The target is the major tail protein from Blautia obeum.

Target sequence: MAFYGANTPVIAKYNVDTDTYSEGMVLAKLISTTVNPTYKEGSLAADDDSQSEYEKQFSYASVDAETDTVPIEAGKVMFGYQVGTGSGDDKDELTFGGDDQANYIGYGFVVRQKIHGAYSFVAIWLKKVLFTLSEESYTTAGDNIQFTGSKISGRATVTNKNKWKNQKTFGTQEEAIAYLKKKANITETESV

Starting minibinder: SPLTASELQQAYDNAQWMADQYNAEIKSLVAIRDEDTGDIEVYAEMVNKKTGEVFVDEMEFKPQ

A model of the two together, with the target as the first chain:
């Protein structure tokens, strides 16, 4: 399903062992995003636990995101590449090692919802996503590195708690953004 | 505690909006207030209109 009017993409590195997030940030401007869950015919774990049945039926969700750019720090969070920190020609160089270790991340966004002529704002947080770049396309522009027209594809799966998504509707955009930042463990110690 | 009529209507409206996004129909709905926060948790059993796949989606909202 495509979320029309989706905005404010938020990411954070996910620690599978602790079920916690770190290095949370607001990504670039979101052009479009899709989330397509796939459910499998689940085996019954227990005859008396119908809610467990439904949760076991979720397999994965295909996730697509298109942004105007992917800032280098966002790419580091998502794809696990190294950024050169020395001086000279290798400063800000991207290193894609043989360890090809994309990170599991939380990924969220805000969708404007219209019901009976009234607007509200849906915060969606995918708890465990593995993204890959569709094409290796990026450029260096002056002191900045940009991924040109990046279309990012990935897969959302359940955490060890057997949960894949949090979703909450708020009356304002600001509340929905605050919810995502809290999920991403973004600390805003600088007011204004 | 029991949901108000307004809260029940909001629960249905939120679930129906998601059902439209999934191209699904709602088979059943359970809505529960979290007494600590006042938020409404919704569990909606849905049927995909194209595939007939039955699934449960979970969502919350802050009552308006």
């Amino acid at each position: 399903m495509a979320f029309y009017g989706a905005n404010t993409p938020v990411i954070a590195k996910y620690n599978v062992d602790t079920d916690t997030y770190s290095e949370g940030m607001v990504l670039a401007k979101l052009i479009s995003t899709t989330v397509n869950p796939t459910y499998k015919e689940g085996s019954l774990a227990a005859d008396d636990d119908s809610q467990s049945e439904y949760e076991k039926q979720f397999s994965y969700a295909s996730v697509d995101a298109e942004t105007d750019t992917v800032p280098i720090e966002a790419g580091k969070v998502m794809f696990g590449y190294q950024v050169g920190t020395g001086s000279g020609d290798d400063k800000d160089e991207l290193t894609f090692g043989g360890d090809d270790q994309a990170n599991y991340i939380g990924y969220g966004f805000v969708v404007r919802q219209k019901i009976h002529g009234a607007y509200s704002f849906v915060a969606i947080w995918l708890k465990k996503v593995l993204f890959t770049l569709s094409e290796e396309s990026y450029t260096t522009a002056g002191d900045n590195i940009q991924f040109t027209g990046s279309k990012i594809s990935g897969r959302a799966t359940v955490t060890n708690k057997n949960k894949w998504k949090n979703q909450k509707t708020f009356g304002t955009q600001e509340e929905a953004i605050a919810y995502l930042k809290k999920k991403a463990n973004i600390t805003e110690t600088e007011s204004v | 505690s029991p949901l108000t009529a307004s809260e029940l209507q909001q629960a249905y409206d939120n679930a129906q909006w998601m059902a439209d996004q999934y191209n699904a129909e709602i088979k059943s709905l359970v809505a529960i207030r979290d007494e600590d926060t006042g938020d409404i948790e919704v569990y909606a059993e849905m049927v995909n209109k194209k595939t007939g796949e039955v699934f449960v989606d979970e969502m919350e909202f802050k009552p308006q």

Every structure and outcome here comes from computer prediction rather than measurement, and real binding may differ.

## Step 1: Asp39→His

The predicted binding call for Asp39→His is a large loss. Asp39 sits on the binder's second strand, where it forms a salt bridge with the target's Lys168. With histidine there, the model can no longer place the binder reliably. Histidine is bulkier and mostly neutral, so it probably makes a poor partner for a positively charged lysine. We keep the starting design as the current lead.

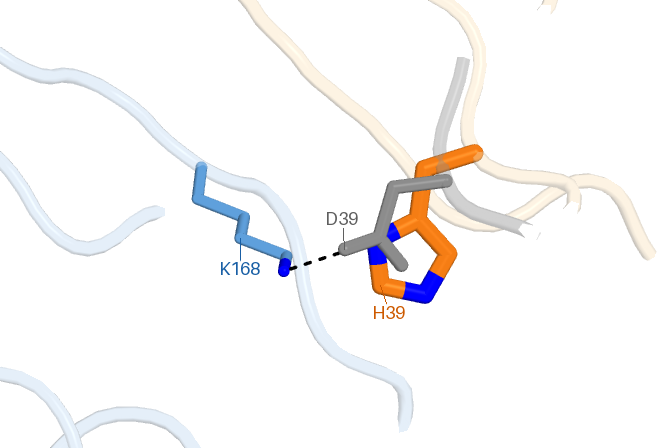
Asp39→His beside the target's Lys168, with the old side chain in gray, the new one in orange and target residues in blue. In every panel, a dashed line is a polar contact in that particular model; the text follows the consensus of the predictions, so the two can differ.

## Step 2: Trp17→Gln

In terms of predicted binding, Trp17→Gln falls far behind the current lead. Look at what this tryptophan does: from the binder's first helix, it rests against the target's Phe3, Val111, Gln113, Ile115 and Val122, a largely hydrophobic patch. The glutamine variant has no dependable docked position. A smaller, polar side chain presumably cannot cover that patch as a broad indole ring does, so Trp17 stays.

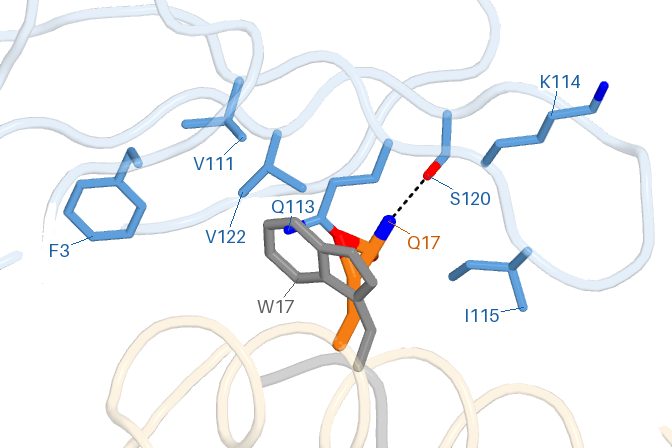
Trp17→Gln with the target's Phe3, Val111, Gln113, Ile115, Val122 and nearby residues.

## Step 3: Gln21→Phe

On this prediction, Gln21→Phe would make binding stronger. We are one helical turn along from Trp17, where the glutamine touches the target's Phe3. Phenylalanine keeps that contact and also reaches the target's Met1, although the binder's Met18 and Tyr22 lose touch with that methionine. The likely explanation is that an aromatic ring suits these greasy N-terminal residues better than an amide does. Phe21 goes into the current lead.

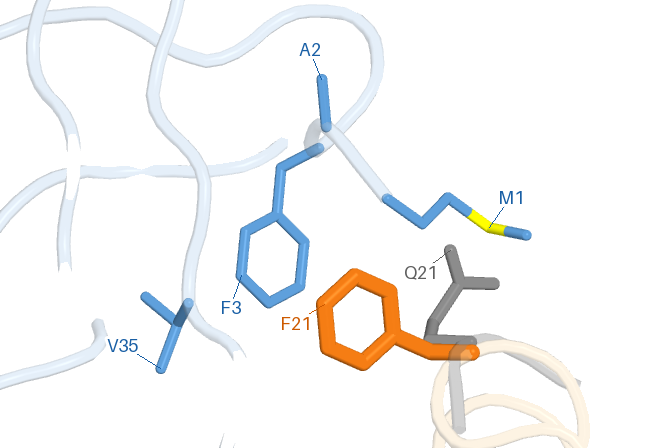
Gln21→Phe with the target's Met1, Ala2, Phe3 and Val35.

## Step 4: Glu60→Ser

My expectation from the model is that Glu60→Ser greatly weakens binding. Glu60 lies on the binder's third strand, which pairs with a target strand through backbone hydrogen bonds to Gln167 and Thr169. Serine preserves those bonds but gives up the side chain's contact with the target's Lys168. The binder's Asp39 also stops nestling against that lysine, and its Met18 loses the target's Gln167.

So backbone pairing alone seems insufficient. A long, acidic side chain probably helps hold Lys168 in place, and we keep Glu60.

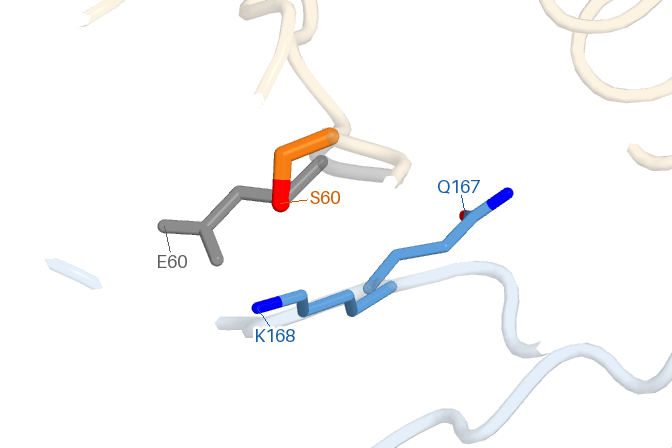
Glu60→Ser with the target's Gln167 and Lys168.

## Step 5: Tyr43→Arg

For Tyr43→Arg, the computed call is a large loss of binding. Tyr43, on the binder's second strand, has no lasting contact with the target, whereas arginine forms a salt bridge with the target's Glu55. Meanwhile, the binder's Met18 and Asp39 lose their close packing with the target's Gln167 and Lys168, respectively.

Perhaps the tyrosine supports the binder's own fold, or the new bridge shifts the binder slightly; the contacts don't settle it. Either way, adding a salt bridge need not improve an interface. Tyr43 stays.

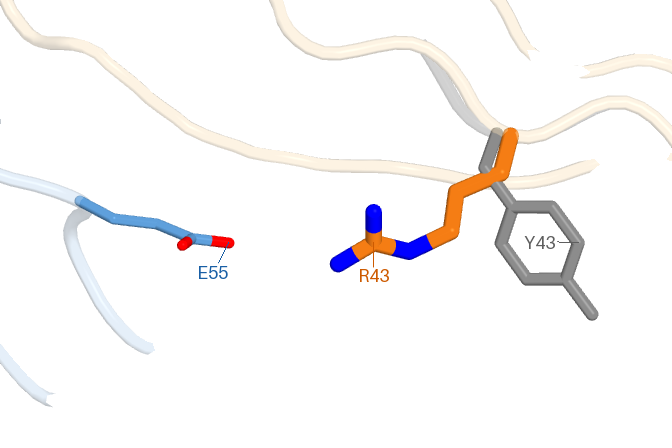
Tyr43→Arg with the target's Glu55.

## Step 6: Lys62→Val

As far as modelled binding goes, Lys62→Val is an improvement over the current lead. Near the end of the binder's third strand, Lys62 makes a backbone hydrogen bond with the target's Thr169 and a salt bridge with its Glu175. Valine retains the backbone bond and trades the bridge for contact with the target's Phe170.

Why might that pay? Exposed salt bridges are often worth little, because water competes for both charges. Valine offers a nonpolar surface to the aromatic ring, and its branched shape favors a strand. We carry Val62 forward alongside Phe21.

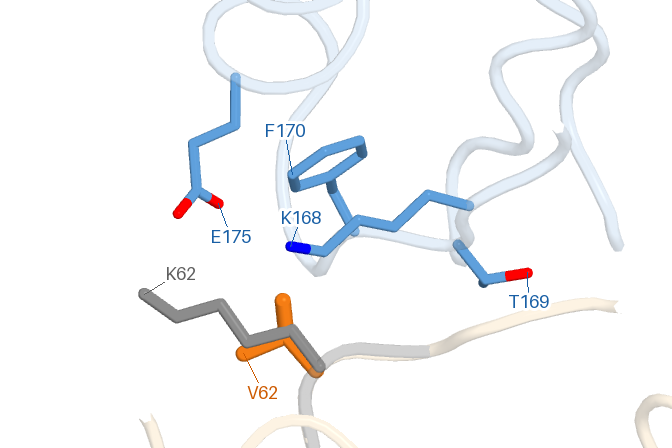
Lys62→Val with the target's Lys168, Thr169, Phe170 and Glu175.

## Step 7: Asp34→Asn

By this prediction, Asp34→Asn would leave binding about where it is. The position is on the binder's first strand, and neither side chain makes a persistent contact with the target. Removing a charge while keeping the shape apparently matters little this far from the interface. The current lead keeps Asp34.

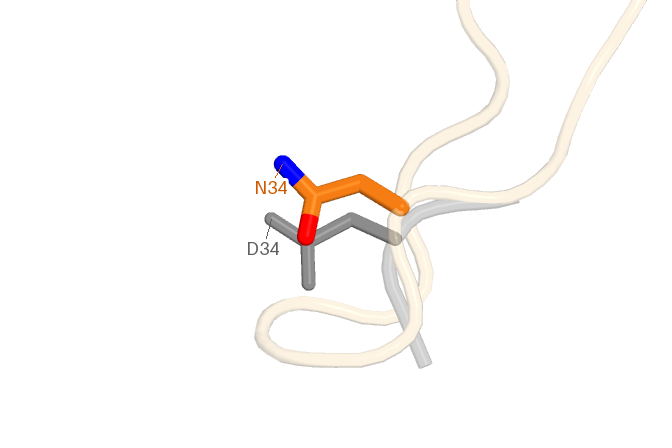
Asp34→Asn, with no target residue close enough to be drawn.

## Step 8: Asp57→Gln

Going by the model, my guess is that Asp57→Gln weakens binding. Asp57, on the binder's third strand, forms a salt bridge with the target's Lys165. Glutamine replaces it with hydrogen bonds to that lysine and to the target's Tyr39.

Elsewhere, the binder's Glu60 gains a salt bridge with the target's Lys168. But Trp17 loses the target's Phe3, Phe21 loses a contact it has in the current lead with the target's Val35, and Glu58 loses a backbone hydrogen bond to Lys165. I infer that neutral hydrogen bonds don't make up for the charge pair and the disturbed packing. We stay with Asp57.

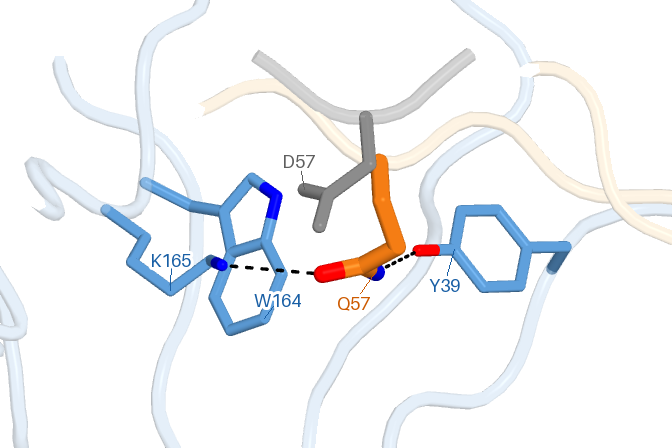
Asp57→Gln with the target's Tyr39, Trp164 and Lys165.

## Step 9: Phe21→Tyr

The predicted binding call for Phe21→Tyr is a gain. Back on the binder's first helix, phenylalanine lies against the target's Met1, Phe3 and Val35. Tyrosine holds on to all of these, adds Ala2, and hydrogen-bonds to the backbone of Met1 and Val35. The binder's Glu58 does lose its backbone hydrogen bond to the target's Lys165.

The ring appears to keep doing the hydrophobic work while the added hydroxyl finds polar partners. That matters, because a hydroxyl tucked into an interface usually needs hydrogen bonds to repay the water it sheds. Tyr21 joins Val62 in the current lead.

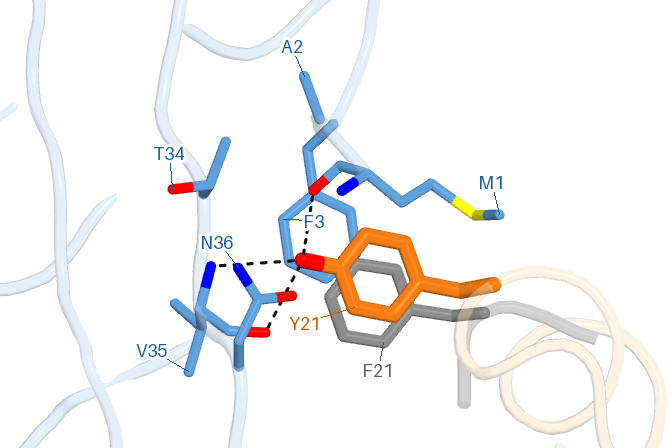
Phe21→Tyr with the target's Met1, Ala2, Phe3, Thr34, Val35 and Asn36.

## Step 10: Asp13→Thr

In terms of expected binding, Asp13→Thr is a major setback from the current lead. Asp13, on the binder's first helix, leans against the target's Ile115 and hydrogen-bonds to His116 in a target loop. With threonine, the prediction fails to settle on a trustworthy complex. Threonine may be unable to reproduce the carboxylate's bond to histidine, and branching so near the backbone tends to sit poorly in a helix. We retain Asp13.

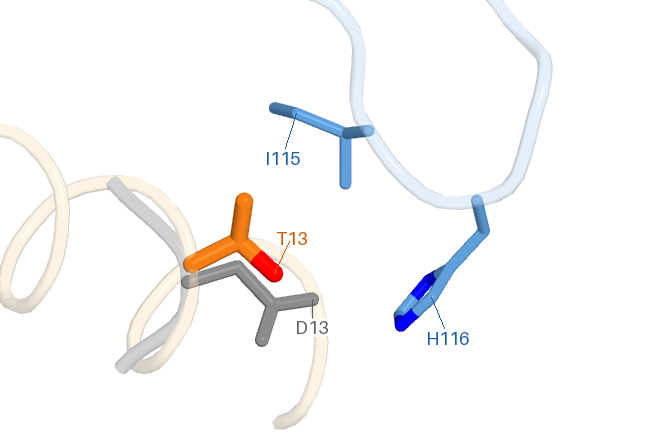
Asp13→Thr with the target's Ile115 and His116.

## Step 11: Asp57→Glu

On this prediction, Asp57→Glu would make binding essentially no different. Glutamate is one carbon longer, but it forms the same salt bridge from the binder's third strand to the target's Lys165. Now compare it with glutamine, which has nearly the same shape, lacks the charge and fares worse. Together they suggest that charge matters more than length here. With nothing gained, the current lead keeps Asp57.

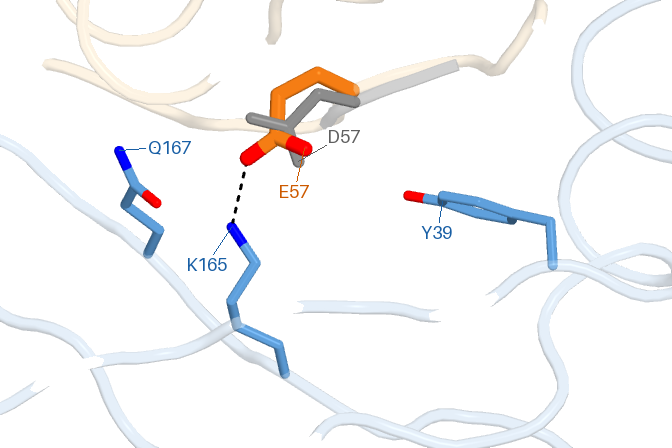
Asp57→Glu with the target's Tyr39, Lys165 and Gln167.

## Step 12: Phe61→Trp

My reading of the prediction is that Phe61→Trp sharply weakens binding. Phe61 sits on the binder's paired third strand, against the target's Thr169. With tryptophan, the binder's placement becomes uncertain, so there are no new contacts we can trust. The larger ring system may simply not fit, either against the target or within the binder itself. Phe61 remains.

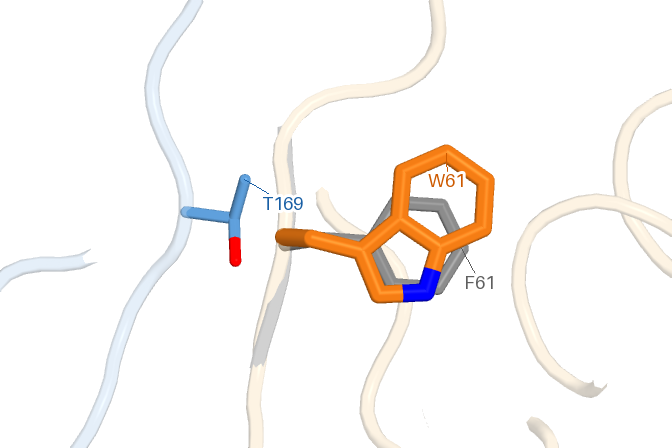
Phe61→Trp with the target's Thr169.

## Step 13: Asp39→Asn

For Asp39→Asn, the modelled call is a large loss of binding. In the current lead, Asp39 both lies against the target's Lys168 and forms a salt bridge with it, and the asparagine variant yields no convincing bound arrangement. Asparagine is almost the same size as aspartate, so histidine's bulk is unlikely to be the whole story at this position. What both replacements lack is the negative charge, which is probably the key. We keep Asp39.

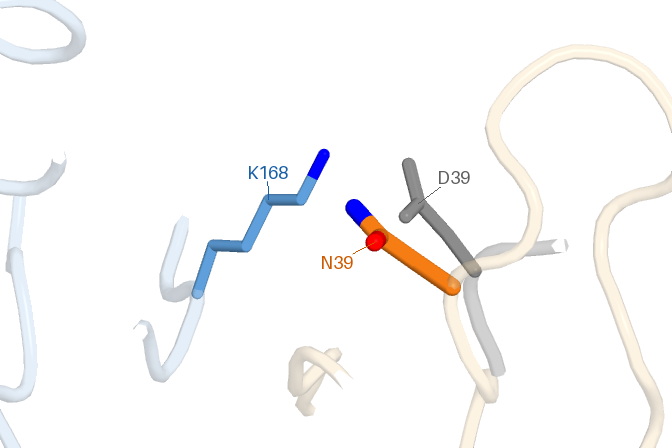
Asp39→Asn, overlaid on the earlier design's pose, with the target's Lys168.

## Step 14: Phe61→Glu

In predicted binding, Phe61→Glu drops well below the current lead. The phenylalanine's contact with the target's Thr169 disappears, and glutamate only grazes Gln167 and Lys168. Acidic residues serve well nearby on this binder strand, but that evidently doesn't extend to every position. With both tryptophan and glutamate faring badly, the site seems to need a nonpolar side chain of about phenylalanine's size. Phe61 stays in place.

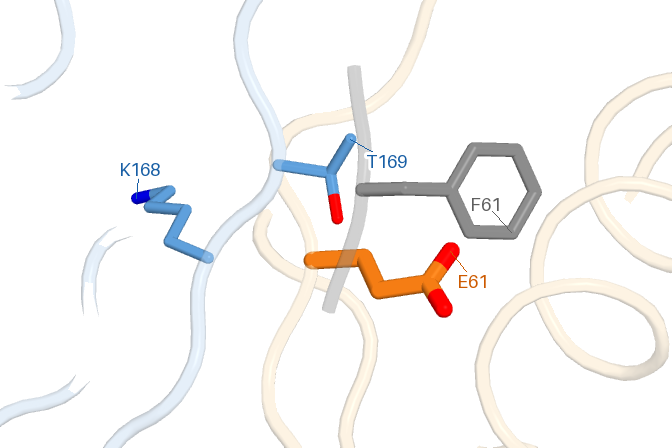
Phe61→Glu with the target's Lys168 and Thr169.

## Step 15: Tyr21→Gln

According to the model, Tyr21→Gln would make binding weaker. This edit restores the binder's original residue, which now touches only the target's Met1. Gone are the contacts with Ala2, Phe3 and Val35, and the hydrogen bonds to the target's backbone. The binder's Met18 and Tyr22 return to Met1, while Met18 loses Phe3. Those neighbors apparently cannot substitute for a ring at position 21, and we keep Tyr21.

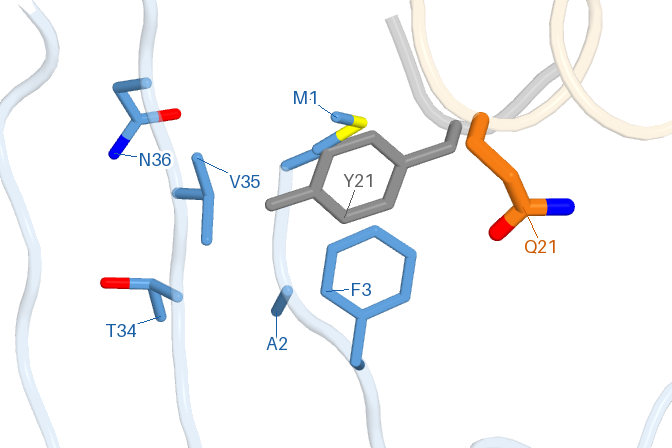
Tyr21→Gln with the target's Met1, Ala2, Phe3, Thr34, Val35 and Asn36.

## What this target wants

The best design overall carries Gln21→Tyr, reached by way of phenylalanine, and Lys62→Val. It is predicted to bind far better than the starting design, with a confidently modelled interface.

Final sequence: SPLTASELQQAYDNAQWMADYYNAEIKSLVAIRDEDTGDIEVYAEMVNKKTGEVFVDEMEFVPQ

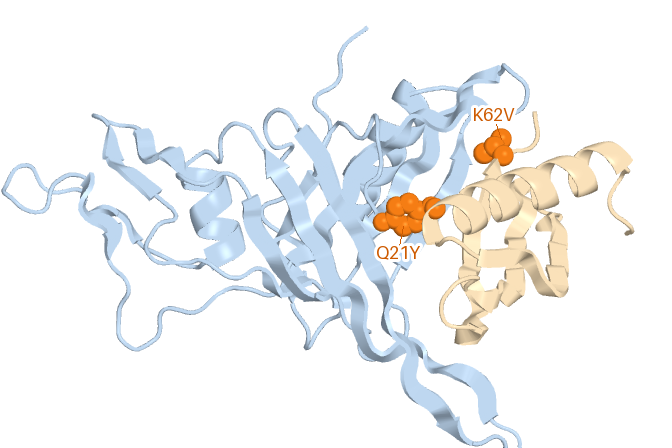
The whole final complex, with the target in pale blue, the binder in pale orange and the side chains that differ from the start as orange spheres.

On the binder's helix, the predictions favor Trp17 over the hydrophobic patch around the target's Phe3, Ile115 and Val122, with Asp13 reaching the target's His116. Position 21 does best with an aromatic ring, especially a tyrosine that can also bond to the backbone of the target's Met1 and Val35.

On the binder's sheet, they favor backbone pairing with the target's Gln167 and Thr169, supported by Phe61 against Thr169 and a nonpolar, strand-friendly Val62 against Phe170. The target's lysines call for acidic partners: Asp39 and Glu60 for Lys168, and either aspartate or glutamate at position 57 for Lys165.

The predictions argue against neutralizing those acids, putting glutamine in place of the helix's interface rings, or swapping Asp13 for threonine. They also disfavor enlarging or charging Phe61, and giving up Tyr43 for an arginine, even though it brings a new salt bridge.